What a Binder Needs to Hold the Helices of an Oil Palm Resistance Protein

What do you do with a tryptophan that lies exposed on the side of a helix? It is the largest side chain a protein has, flat and mostly greasy, and here it stands among phenylalanine, methionine and leucine, with positively charged lysines and arginines around them. The target is disease resistance protein RGA3 isoform X1 from the oil palm Elaeis guineensis var. tenera, possibly a single domain of it. Proteins of this family help plants detect pathogens.

Target sequence: MAEVLLSPFLDVVMEKAADRLLLKFGVMWGIQKKREKLERMLLAIQSILGDAEERQVRDPAVKKWLAALKDAAYEADDILDEFNLEVMRRKMEIQVDMKKKSYRMLMIGYGMDLRMSRCIDRISLISDQKIEGV

The binder is a small protein of three helices, and this is the starting design, our first baseline.

Starting binder sequence: PSAAEELERVKARIAEIIRENGFDEDLVEEIMEFYSEEIDRLRREKGDEYALRVLEKVEGKIIEIVNQ

Folding the sequences together gives this model.
């Protein structure tokens, strides 16, 4: 009798606790998938830029396109470096309030996820605008 | 095995699932440090068996997410 009446309450409290843990995973999962995609995009861009240097591309429109791609790649690299530095800072940080430390990393994670998404979209857009003929 | 021992086993399984799905070690550590802190709080507030049920539920959900 008491177990039946308490089970819905225990399920609700357990759901809230599980949701907190899953939120942390979900944020980090999104970041990891976007990091993987950005890293693949950076490797592809480096190959394109290296080939263009060897071929001494002279078309001004292609040069402008390559410069935009290079700028987007630098932005992507900066975003990845900033996140890695923040993770390292968190690991080295000594704080009395561990809850505040964990909360700050989660909030930074949200911001980085947005920045990574916008950078991926920018690189994809620039890549789709490639000028044919080179 | 005690609930405390089973909690450590579930934590280890979650960490391995995350690693197997391409997580950088620094992100695995970030998630698992957060999980250890929250689970320790739940153990103090609600007991080891409750914390174990929560973490097992989380493991199941993570498995669902990574297999999509």
């Amino acid at each position: 009798m008491a177990e039946v009446l308490l089970s819905p309450f225990l399920d609700v409290v357990m759901e809230k606790a599980a949701d907190r843990l899953l939120l942390k995973f979900g944020v980090m999962w999104g970041i990891q998938k976007k990091r993987e995609k950005l890293e693949r995009m950076l490797l592809a861009i480096q190959s394109i830029l290296g080939d263009a240097e060897e071929r001494q591309v002279r078309d001004p429109a292609v040069k402008k396109w390559l410069a935009a791609l290079k700028d987007a790649a630098y932005e992507a690299d900066d975003i990845l470096d900033e996140f890695n530095l923040e993770v390292m800072r968190r690991k080295m940080e000594i704080q009395v309030d561990m809850k505040k430390k964990s909360y700050r990393m989660l909030m930074i994670g949200y911001g980085m996820d947005l920045r990574m998404s916008r950078c991926i979209d920018r690189i994809s857009l620039i890549s789709d605008q490639k000028i044919e003929g080179v | 095995p005690s609930a405390a021992e089973e909690l450590e086993r579930v934590k280890a399984r979650i960490a391995e699932i995350i690693r197997e799905n391409g997580f950088d070690e620094d992100l695995v550590e970030e998630i698992m440090e957060f999980y250890s802190e929250e689970i320790d709080r739940l153990r103090r507030e609600k007991g080891d068996e409750y914390a174990l049920r929560v973490l097992e539920k989380v493991e199941g959900k993570i498995i669902e997410i990574v297999n999509q």

Everything that follows, shapes and outcomes alike, is computed, not measured, and a laboratory test of binding could disagree.

How does the starting design meet the site? The tryptophan is the target's Trp29, and the binder's Asn21, Phe23 and Val66 lie against it. Nearby, binder residues Ile18, Ile62 and Ile65 cover the target's Phe25. Helix 2 of the binder runs across the middle, with Leu27, Ile31 and Phe34 making greasy contacts and several glutamates facing the target's Arg20, Lys24, Arg90 and Lys91. Helix 3 adds Val54 and Val58 over Ala18 and its neighbors. Each candidate below changes two binder residues of the current baseline.

What if two positions on helix 2 both become aromatic, Leu27→Tyr and Arg41→Tyr? Predicted binding stays about the same, so the baseline is kept. Leu27 rests on the target's Gln32, Arg35 and Phe83; Tyr27 keeps Phe83 and exchanges the others for Met28 and Val87. Arg41 sits near the target's Arg20, a like charge, and Tyr41 finds no lasting partner. The ring at 27 probably replaces about as much contact as it gives up.

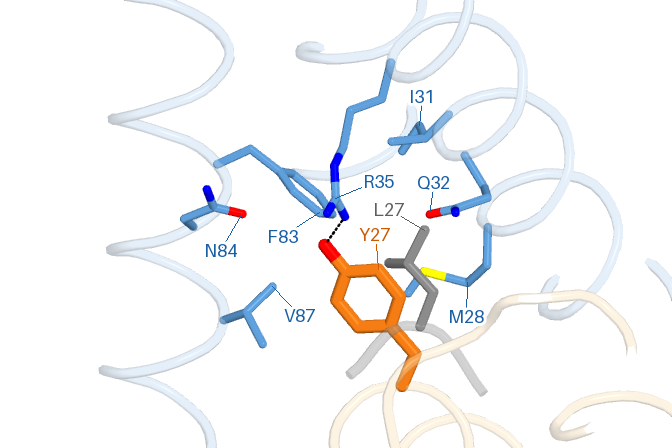
Close-up of the binder mutation Leu27→Tyr near the target's Met28, Gln32, Arg35, Phe83 and Val87, with the old side chain gray, the new one orange and target residues blue. In every panel, a dashed line is a polar contact in that particular model; the description keeps to bonds found in a majority of the models.

Now the loop before helix 2, and the far end of helix 3: what do Phe23→Met and Lys61→Ala do together? This candidate is a better predicted binder, and both mutations enter the baseline. Met23 still covers Met28, Trp29 and Gln32 of the target, though it lets go of Phe25, which Ile31 now reaches. Ala61 stays against Leu22, as Lys61 did. Met23 is flexible and greasy, which plausibly suits this surface, but the pair can't be separated.

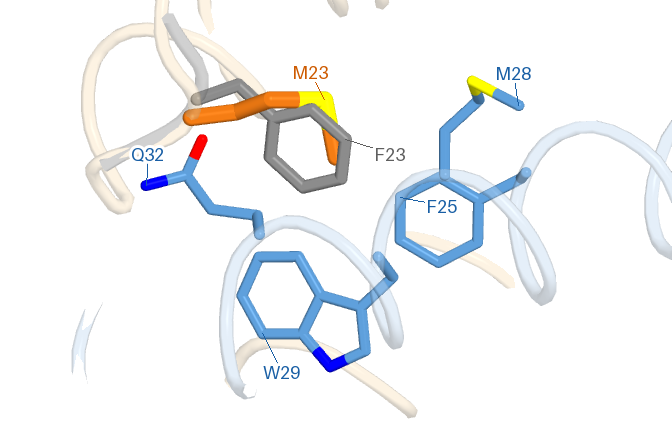
Close-up of Phe23→Met with the target's Phe25, Met28, Trp29 and Gln32.

Does the loop need its glycine, and helix 2 its glutamate? Take Gly22→Ala with Glu29→Tyr. The predicted effect is strongly negative, and the baseline stands. The backbone of Gly22 hydrogen-bonds to the target's Gln32; Ala22 only grazes that residue. Glu29 forms a salt bridge with Lys91, and Tyr29 settles on nothing. Glu30 also loses its bridge to Lys24. A neutral tyrosine can't replace a negative charge facing a lysine, which may be part of the cost.

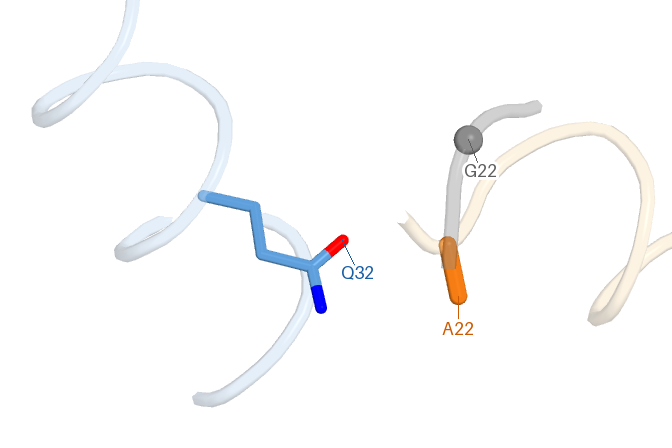
Close-up of Gly22→Ala beside the target's Gln32, with the old binder laid onto the new pose.

How much rests on one methionine and one hydroxyl group? The next candidate carries Met23→Thr and Tyr35→Phe. It is a far poorer predicted binder, and neither mutation is kept. In the baseline, Met23 covers Met28, Trp29 and Gln32, while the side chain of Tyr35 hydrogen-bonds to the backbone of the target's Leu21. Phenylalanine has no hydroxyl with which to make that bond, a likely loss. The model can't place this candidate reliably, so its new contacts remain unknown.

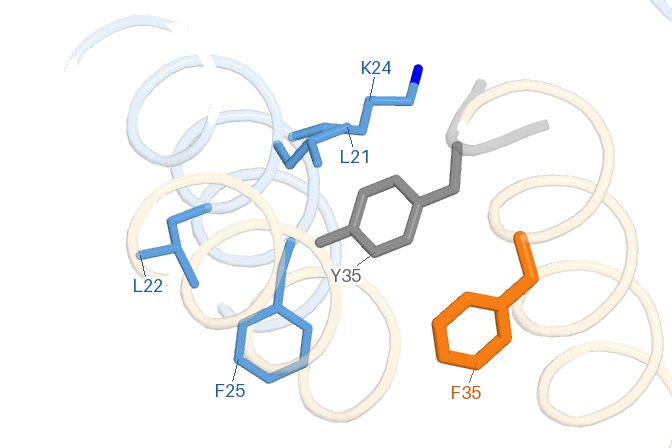
Close-up of Tyr35→Phe near the target's Leu21, Leu22, Lys24 and Phe25, with the variant laid onto the earlier design's pose.

Can position 27 turn polar while helix 3 gains a ring? That is Leu27→Asn with Ile62→Tyr. Together they are predicted to be severely damaging, so the baseline is unchanged. Leu27 lies on the target's Gln32 and Phe83, and Ile62 on Phe25. Asparagine is smaller and more polar than leucine, a doubtful match for Phe83. With no trustworthy arrangement to inspect, the share of each mutation stays open.

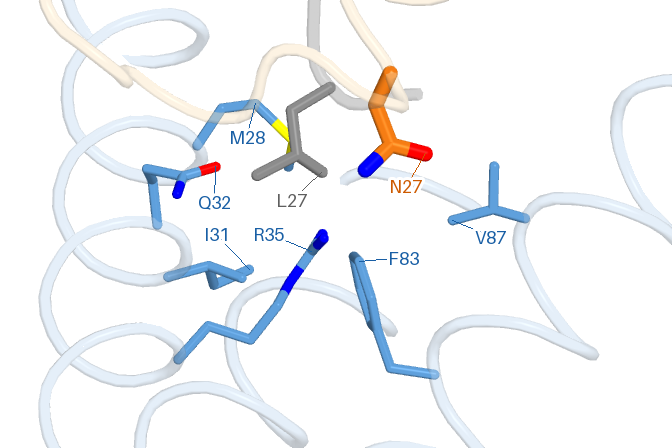
Close-up of Leu27→Asn near the target's Met28, Gln32, Arg35 and Phe83, with the variant laid onto the earlier design's pose.

What happens when Glu38 gives up its charge and Val66 its small size, as Glu38→Gln and Val66→Tyr? Predicted binding is far weaker, and the baseline holds. Glu38 on helix 2 bridges to the target's Arg20 and touches Leu21; Val66, near the end of helix 3, rests on Trp29. Glutamine is neutral, so it can't form that salt bridge, one plausible reason. The candidate's own contacts are too uncertain to describe.

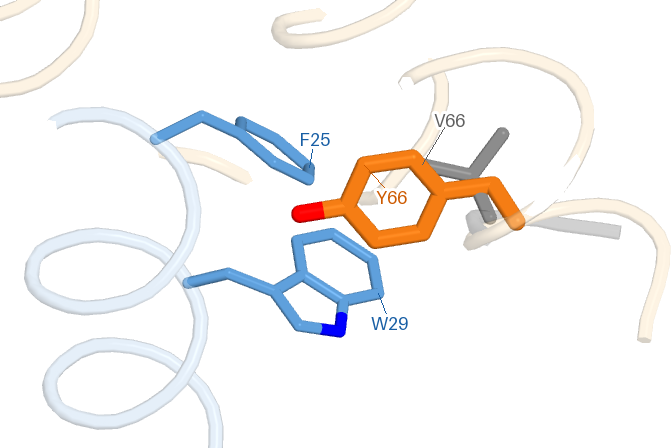
Close-up of Val66→Tyr beside the target's Phe25 and Trp29, with the variant laid onto the earlier design's pose.

Consider two greasy residues in the middle of the interface: Phe34→Asp on helix 2 and Val58→Tyr on helix 3. How do they fare? Much worse: the pair is predicted to impair binding heavily, and it is dropped. Phe34 lies against the target's Leu21, Lys24 and Ser102, and Val58 against Ala18, Leu21 and Leu22. Aspartate is short and charged, so it would probably leave Leu21 poorly covered. The modelled complex is too unsure to show where either new residue goes.

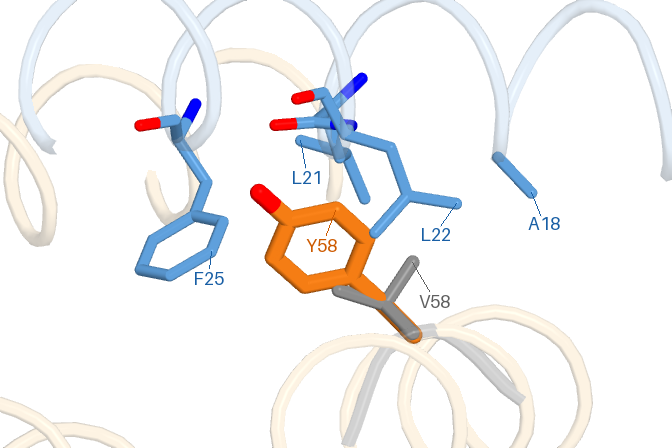
Close-up of Val58→Tyr near the target's Ala18, Leu21, Leu22 and Phe25, with the variant laid onto the earlier design's pose.

And if side chains are simply cut back, with Leu27→Ala and Glu33→Ala? This candidate is a plainly poorer predicted binder, so the baseline remains. Ala27 loses Gln32 and Phe83 and just brushes Met28. Glu33 bridges to the target's Arg90 and Lys101, whereas Ala33 holds nothing. Glu29 also loses its bridge to Lys91, although Asp26 now lies against that lysine. Alanine is too small to fill leucine's place and has no charge to replace glutamate's, which fits the loss.

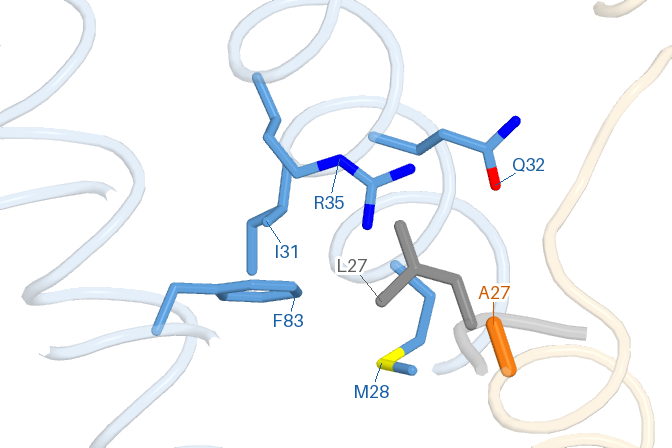
Close-up of Leu27→Ala with the target's Met28, Gln32, Arg35 and Phe83.

Would a change of shape do better than a change of size? Here Leu27→Ile keeps the same atoms in another arrangement, while Gly22→Leu gives the loop a large side chain. The predicted effect is strongly negative, and the baseline is retained. Ile27 touches Met28 but not Gln32 or Phe83. Leu22 barely meets Gln32, and the backbone hydrogen bonds from Gly22 and Asp24 to that residue are gone. Bulk at position 22 may crowd the loop, though Ile27 could share the blame.

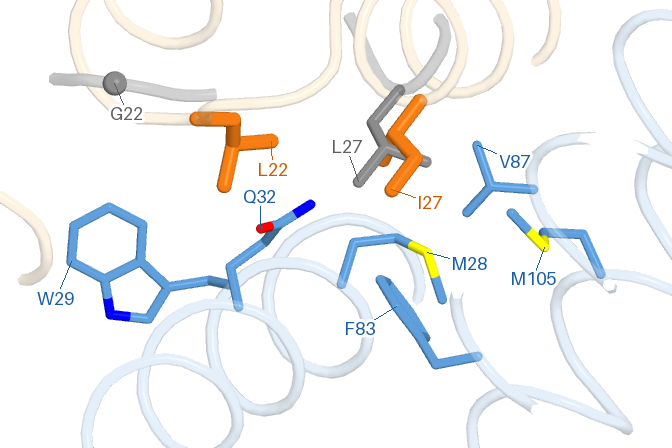
Close-up of Leu27→Ile and Gly22→Leu near the target's Met28, Trp29, Gln32 and Phe83, with the old binder laid onto the new pose.

What does one added hydroxyl do at position 34, when Leu42 also becomes acidic? The mutations are Phe34→Tyr and Leu42→Asp. Predicted binding is much weaker, and the baseline does not move. Phe34 covers Leu21, Lys24 and Ser102, and Leu42 sits on the target's Ala17. A charged aspartate is a poor companion for a small greasy alanine, a likely contributor. No dependable pose emerges to show more.

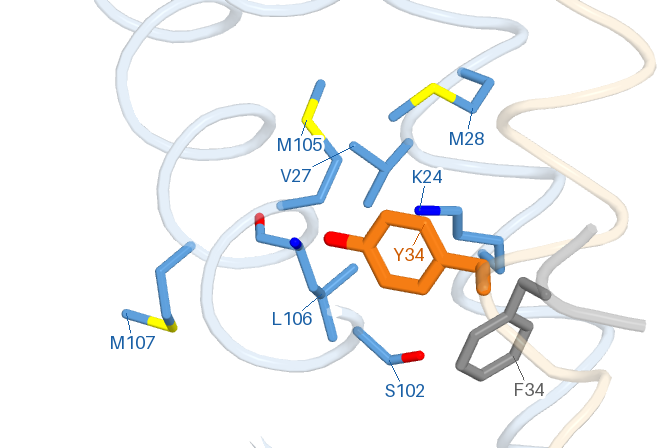
Close-up of Phe34→Tyr near the target's Lys24, Met28, Ser102 and Met105, with the variant laid onto the earlier design's pose.

Now a charge on helix 1 and a proline within helix 3: what follows from Ile18→Arg and Val54→Pro? They are predicted to be very damaging together, and the baseline keeps its isoleucine and valine. Ile18 lies on the target's Phe25; Val54 touches Met14, Ala17 and Ala18. Proline usually disrupts a helix, so helix 3 may no longer present its side chains properly. The model offers no firm placement to test that idea.

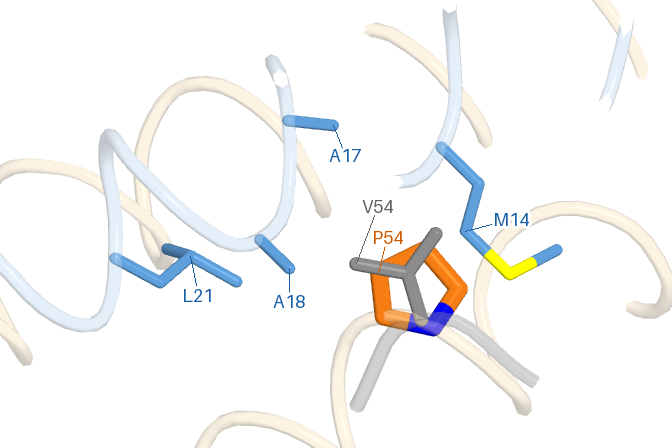
Close-up of Val54→Pro near the target's Met14, Ala17, Ala18 and Leu21, with the variant laid onto the earlier design's pose.

Can two contacts be trimmed at the edges, with Glu37→Ser and Val66→Ala? The pair is predicted to be tolerated: binding comes out about level, and the baseline stays as it is. Glu37 touches Met98 and hydrogen-bonds to Ser102, while Ser37 only skims the area. Ala66 no longer holds Trp29, and Gly22 loses its hydrogen bond to Gln32. So much contact goes for so little predicted cost that the contacts alone don't explain the result.

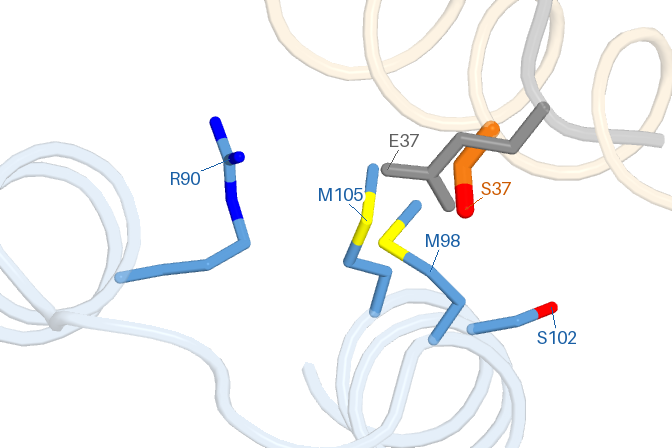
Close-up of Glu37→Ser near the target's Arg90, Met98, Ser102 and Met105.

What if the middle of helix 2 gains a positive charge and loses a negative one, through Ile31→Lys and Glu33→Asn? The candidate is a far poorer predicted binder, so neither is carried forward. Ile31 rests on the target's Phe25 and Met28, and Glu33 bridges to Arg90 and Lys101. A full charge is costly to set against greasy side chains, a reasonable suspicion for Lys31. Its actual contacts can't be read with confidence.

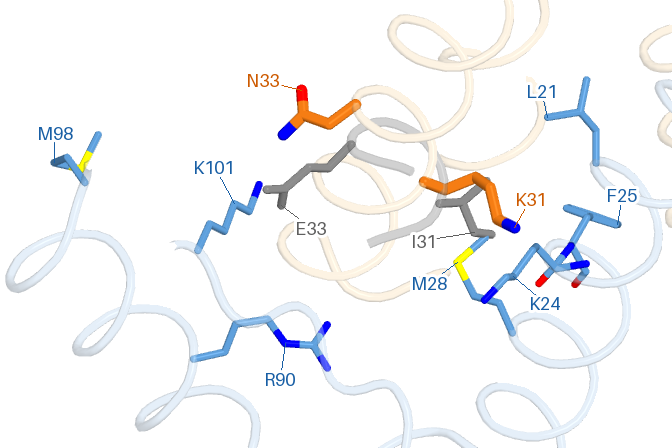
Close-up of Ile31→Lys and Glu33→Asn near the target's Phe25, Met28, Arg90 and Lys101.

Could the loop take an acid and helix 2 a ring? Try Met23→Glu with Glu33→Tyr. Binding is predicted to be greatly impaired, and the baseline keeps both original residues. Glu23 loses Met28 and Trp29 and scarcely meets Gln32. Tyr33 gives up the bridges to Arg90 and Lys101 for a contact with Met98. The whole binder shifts, and Gly22 and Asp24 lose their backbone hydrogen bonds to Gln32. A charged side chain probably suits the Met28 and Trp29 surface badly.

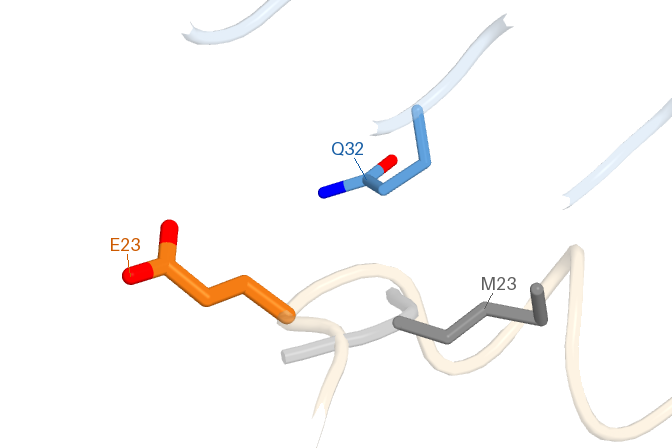
Close-up of Met23→Glu beside the target's Gln32, with the old binder laid onto the new pose.

Is Phe34→Tyr any different when its partner is the mild Leu27→Val? Predicted binding is weaker, clearly but not drastically, and the baseline survives. Tyr34 keeps Leu21, Lys24 and Ser102 and even gains a hydrogen bond to the target's Arg20. Val27, however, touches Met28 in place of Gln32 and Phe83, while Glu29 loses its bridge to Lys91. Valine is shorter than leucine, which may explain the lost reach.

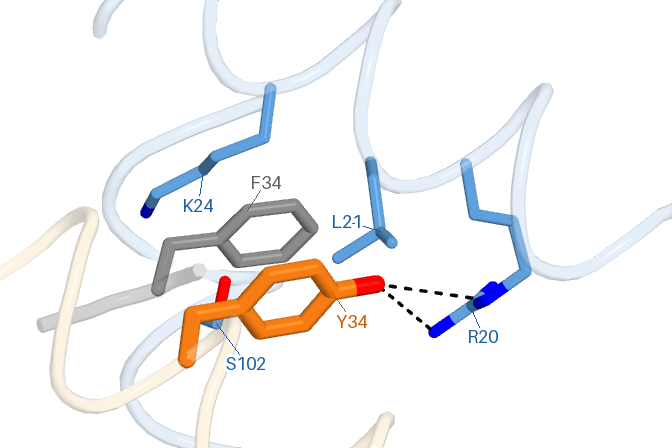
Close-up of Phe34→Tyr near the target's Arg20, Leu21, Lys24 and Ser102.

What does position 31 do with a small side chain in place of lysine, again beside Glu33→Asn? With Ile31→Ala, the candidate is a poorer predicted binder, and the baseline is unchanged. Yet the drop is smaller than with Lys31, and since Asn33 is common to both, alanine looks less harmful than lysine here. Ala31 leaves Phe25 and Met28 uncovered, and Asn33 loses both salt bridges. Alanine's small size plausibly accounts for the first loss.

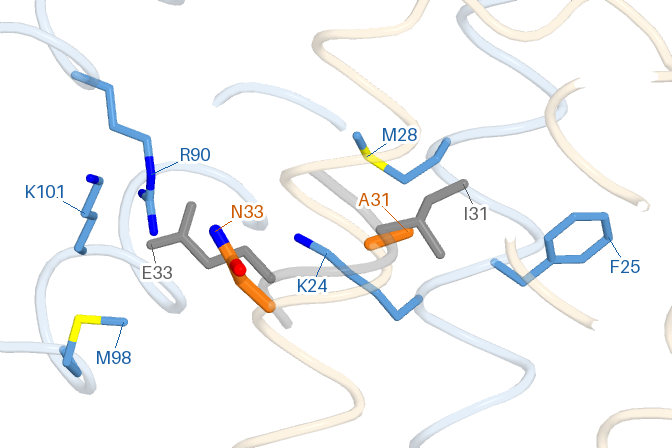
Close-up of Ile31→Ala and Glu33→Asn near the target's Phe25, Met28, Arg90 and Lys101.

Suppose Phe34→Tyr comes with a partner that hardly meets the target, Leu55→Val on helix 3. Does it pass now? No: the predicted effect is negative, to a plain degree, and the baseline keeps Phe34 and Leu55. Tyr34 still rests on Leu21, Lys24 and Ser102, and Val55 loses only a faint touch on Leu21. These contacts don't explain the decline, nor say which mutation causes it.

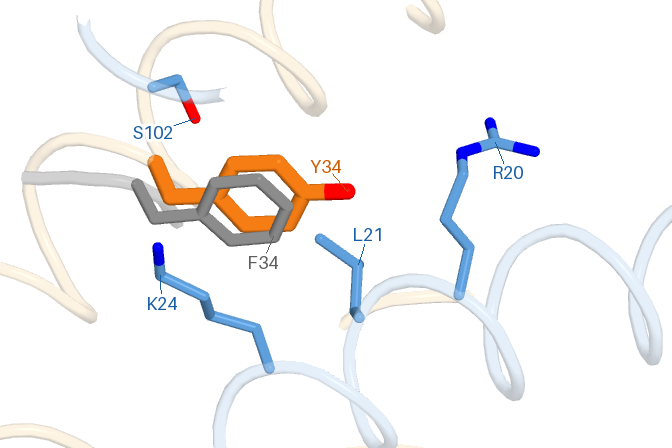
Close-up of Phe34→Tyr near the target's Arg20, Leu21, Lys24 and Ser102.

What if the charge at position 41 is reversed, Arg41→Glu, while helix 3 takes Arg53→Gln? This candidate is predicted to improve binding, and both mutations join the baseline. Arg41 lies near the target's Arg20, a like charge; Glu41 instead forms a salt bridge with Lys99. Gln53 stays on Met14 as Arg53 did. Phe34 and Glu38 also now reach Tyr103. Opposite charges attract, so Glu41 is a likely source of the gain, though Gln53 may contribute.

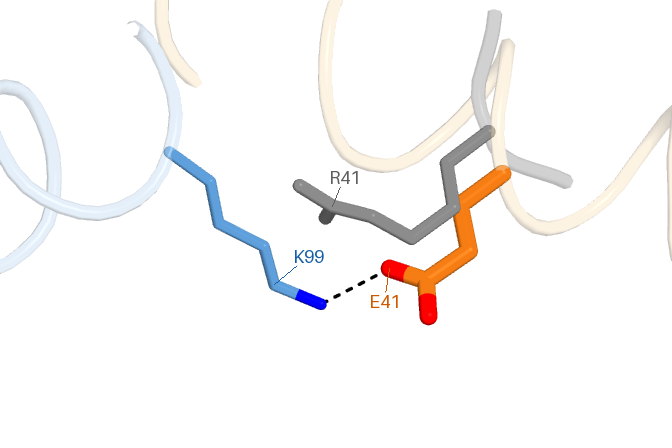
Close-up of Arg41→Glu beside the target's Lys99.

Finally, can position 31 be polar without carrying a charge, while the end of helix 2 turns greasy? The mutations are Ile31→Asn and Lys46→Leu. The pair is predicted to be advantageous, and both are carried into the baseline. The side chain of Asn31 hydrogen-bonds to the backbone of the target's Phe25 and still touches Met28. Leu46 settles on Leu10 and Val13, where Lys46 barely reached. Tyr50 loses its hydrogen bonds to the backbone of Leu10 and Met14. The new greasy contact at 46 plausibly helps, but the two effects can't be divided.

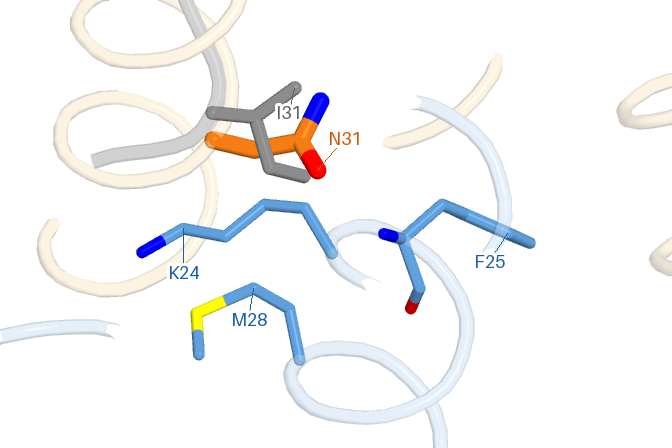
Close-up of Ile31→Asn near the target's Lys24, Phe25 and Met28.

That last baseline is the best design overall, a far better predicted binder than the starting one. It carries Phe23→Met, Ile31→Asn, Arg41→Glu, Lys46→Leu, Arg53→Gln and Lys61→Ala.

Final binder sequence: PSAAEELERVKARIAEIIRENGMDEDLVEENMEFYSEEIDELRRELGDEYALQVLEKVEGAIIEIVNQ

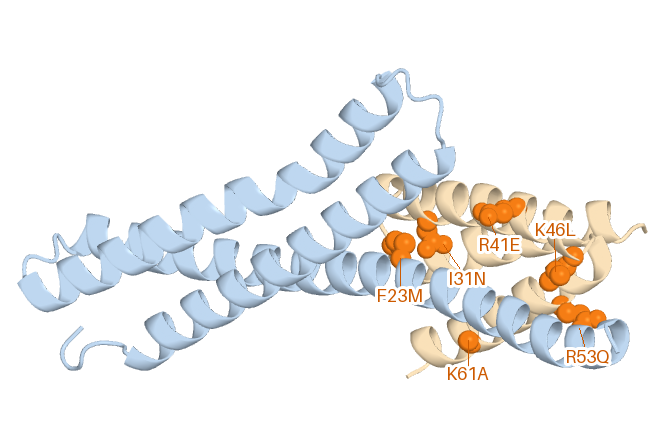
The whole final complex, with the target pale blue, the binder pale orange and the side chains that differ from the start shown as orange spheres.

So what does this target want from a binder? The predictions favor greasy cover over its helices: Ile18, Ile62 and Ile65 on Phe25, Val54 and Val58 around Ala18, Leu42 on Ala17, and Leu46 on Leu10 and Val13. At position 23 they favor methionine over the original phenylalanine, with the partner change at 61 unresolved; threonine and glutamate there appear only in candidates that fall far behind. Position 27 favors leucine, or perhaps tyrosine, while alanine, valine, isoleucine and asparagine all come in losing pairs. Phe34 is best left alone, since every pair with tyrosine or aspartate there loses.

Around this greasy center, the predictions favor negative charge facing the target's positive residues: Glu29 toward Lys91, Glu30 toward Lys24 and Arg90, Glu33 toward Arg90, Glu38 toward Arg20 and Glu41 toward Lys99. Position 31 favors asparagine, which can bond to the backbone at Phe25, and disfavors lysine even more than alanine. Gly22 and Tyr35 look worth keeping for their hydrogen bonds, though their changes were never tried alone. Positions 37 and 66 seem more forgiving, at least toward serine and alanine together. What to avoid, then, is charge set against the greasy patch, a proline within helix 3, and the loss of an acid that faces a lysine or arginine.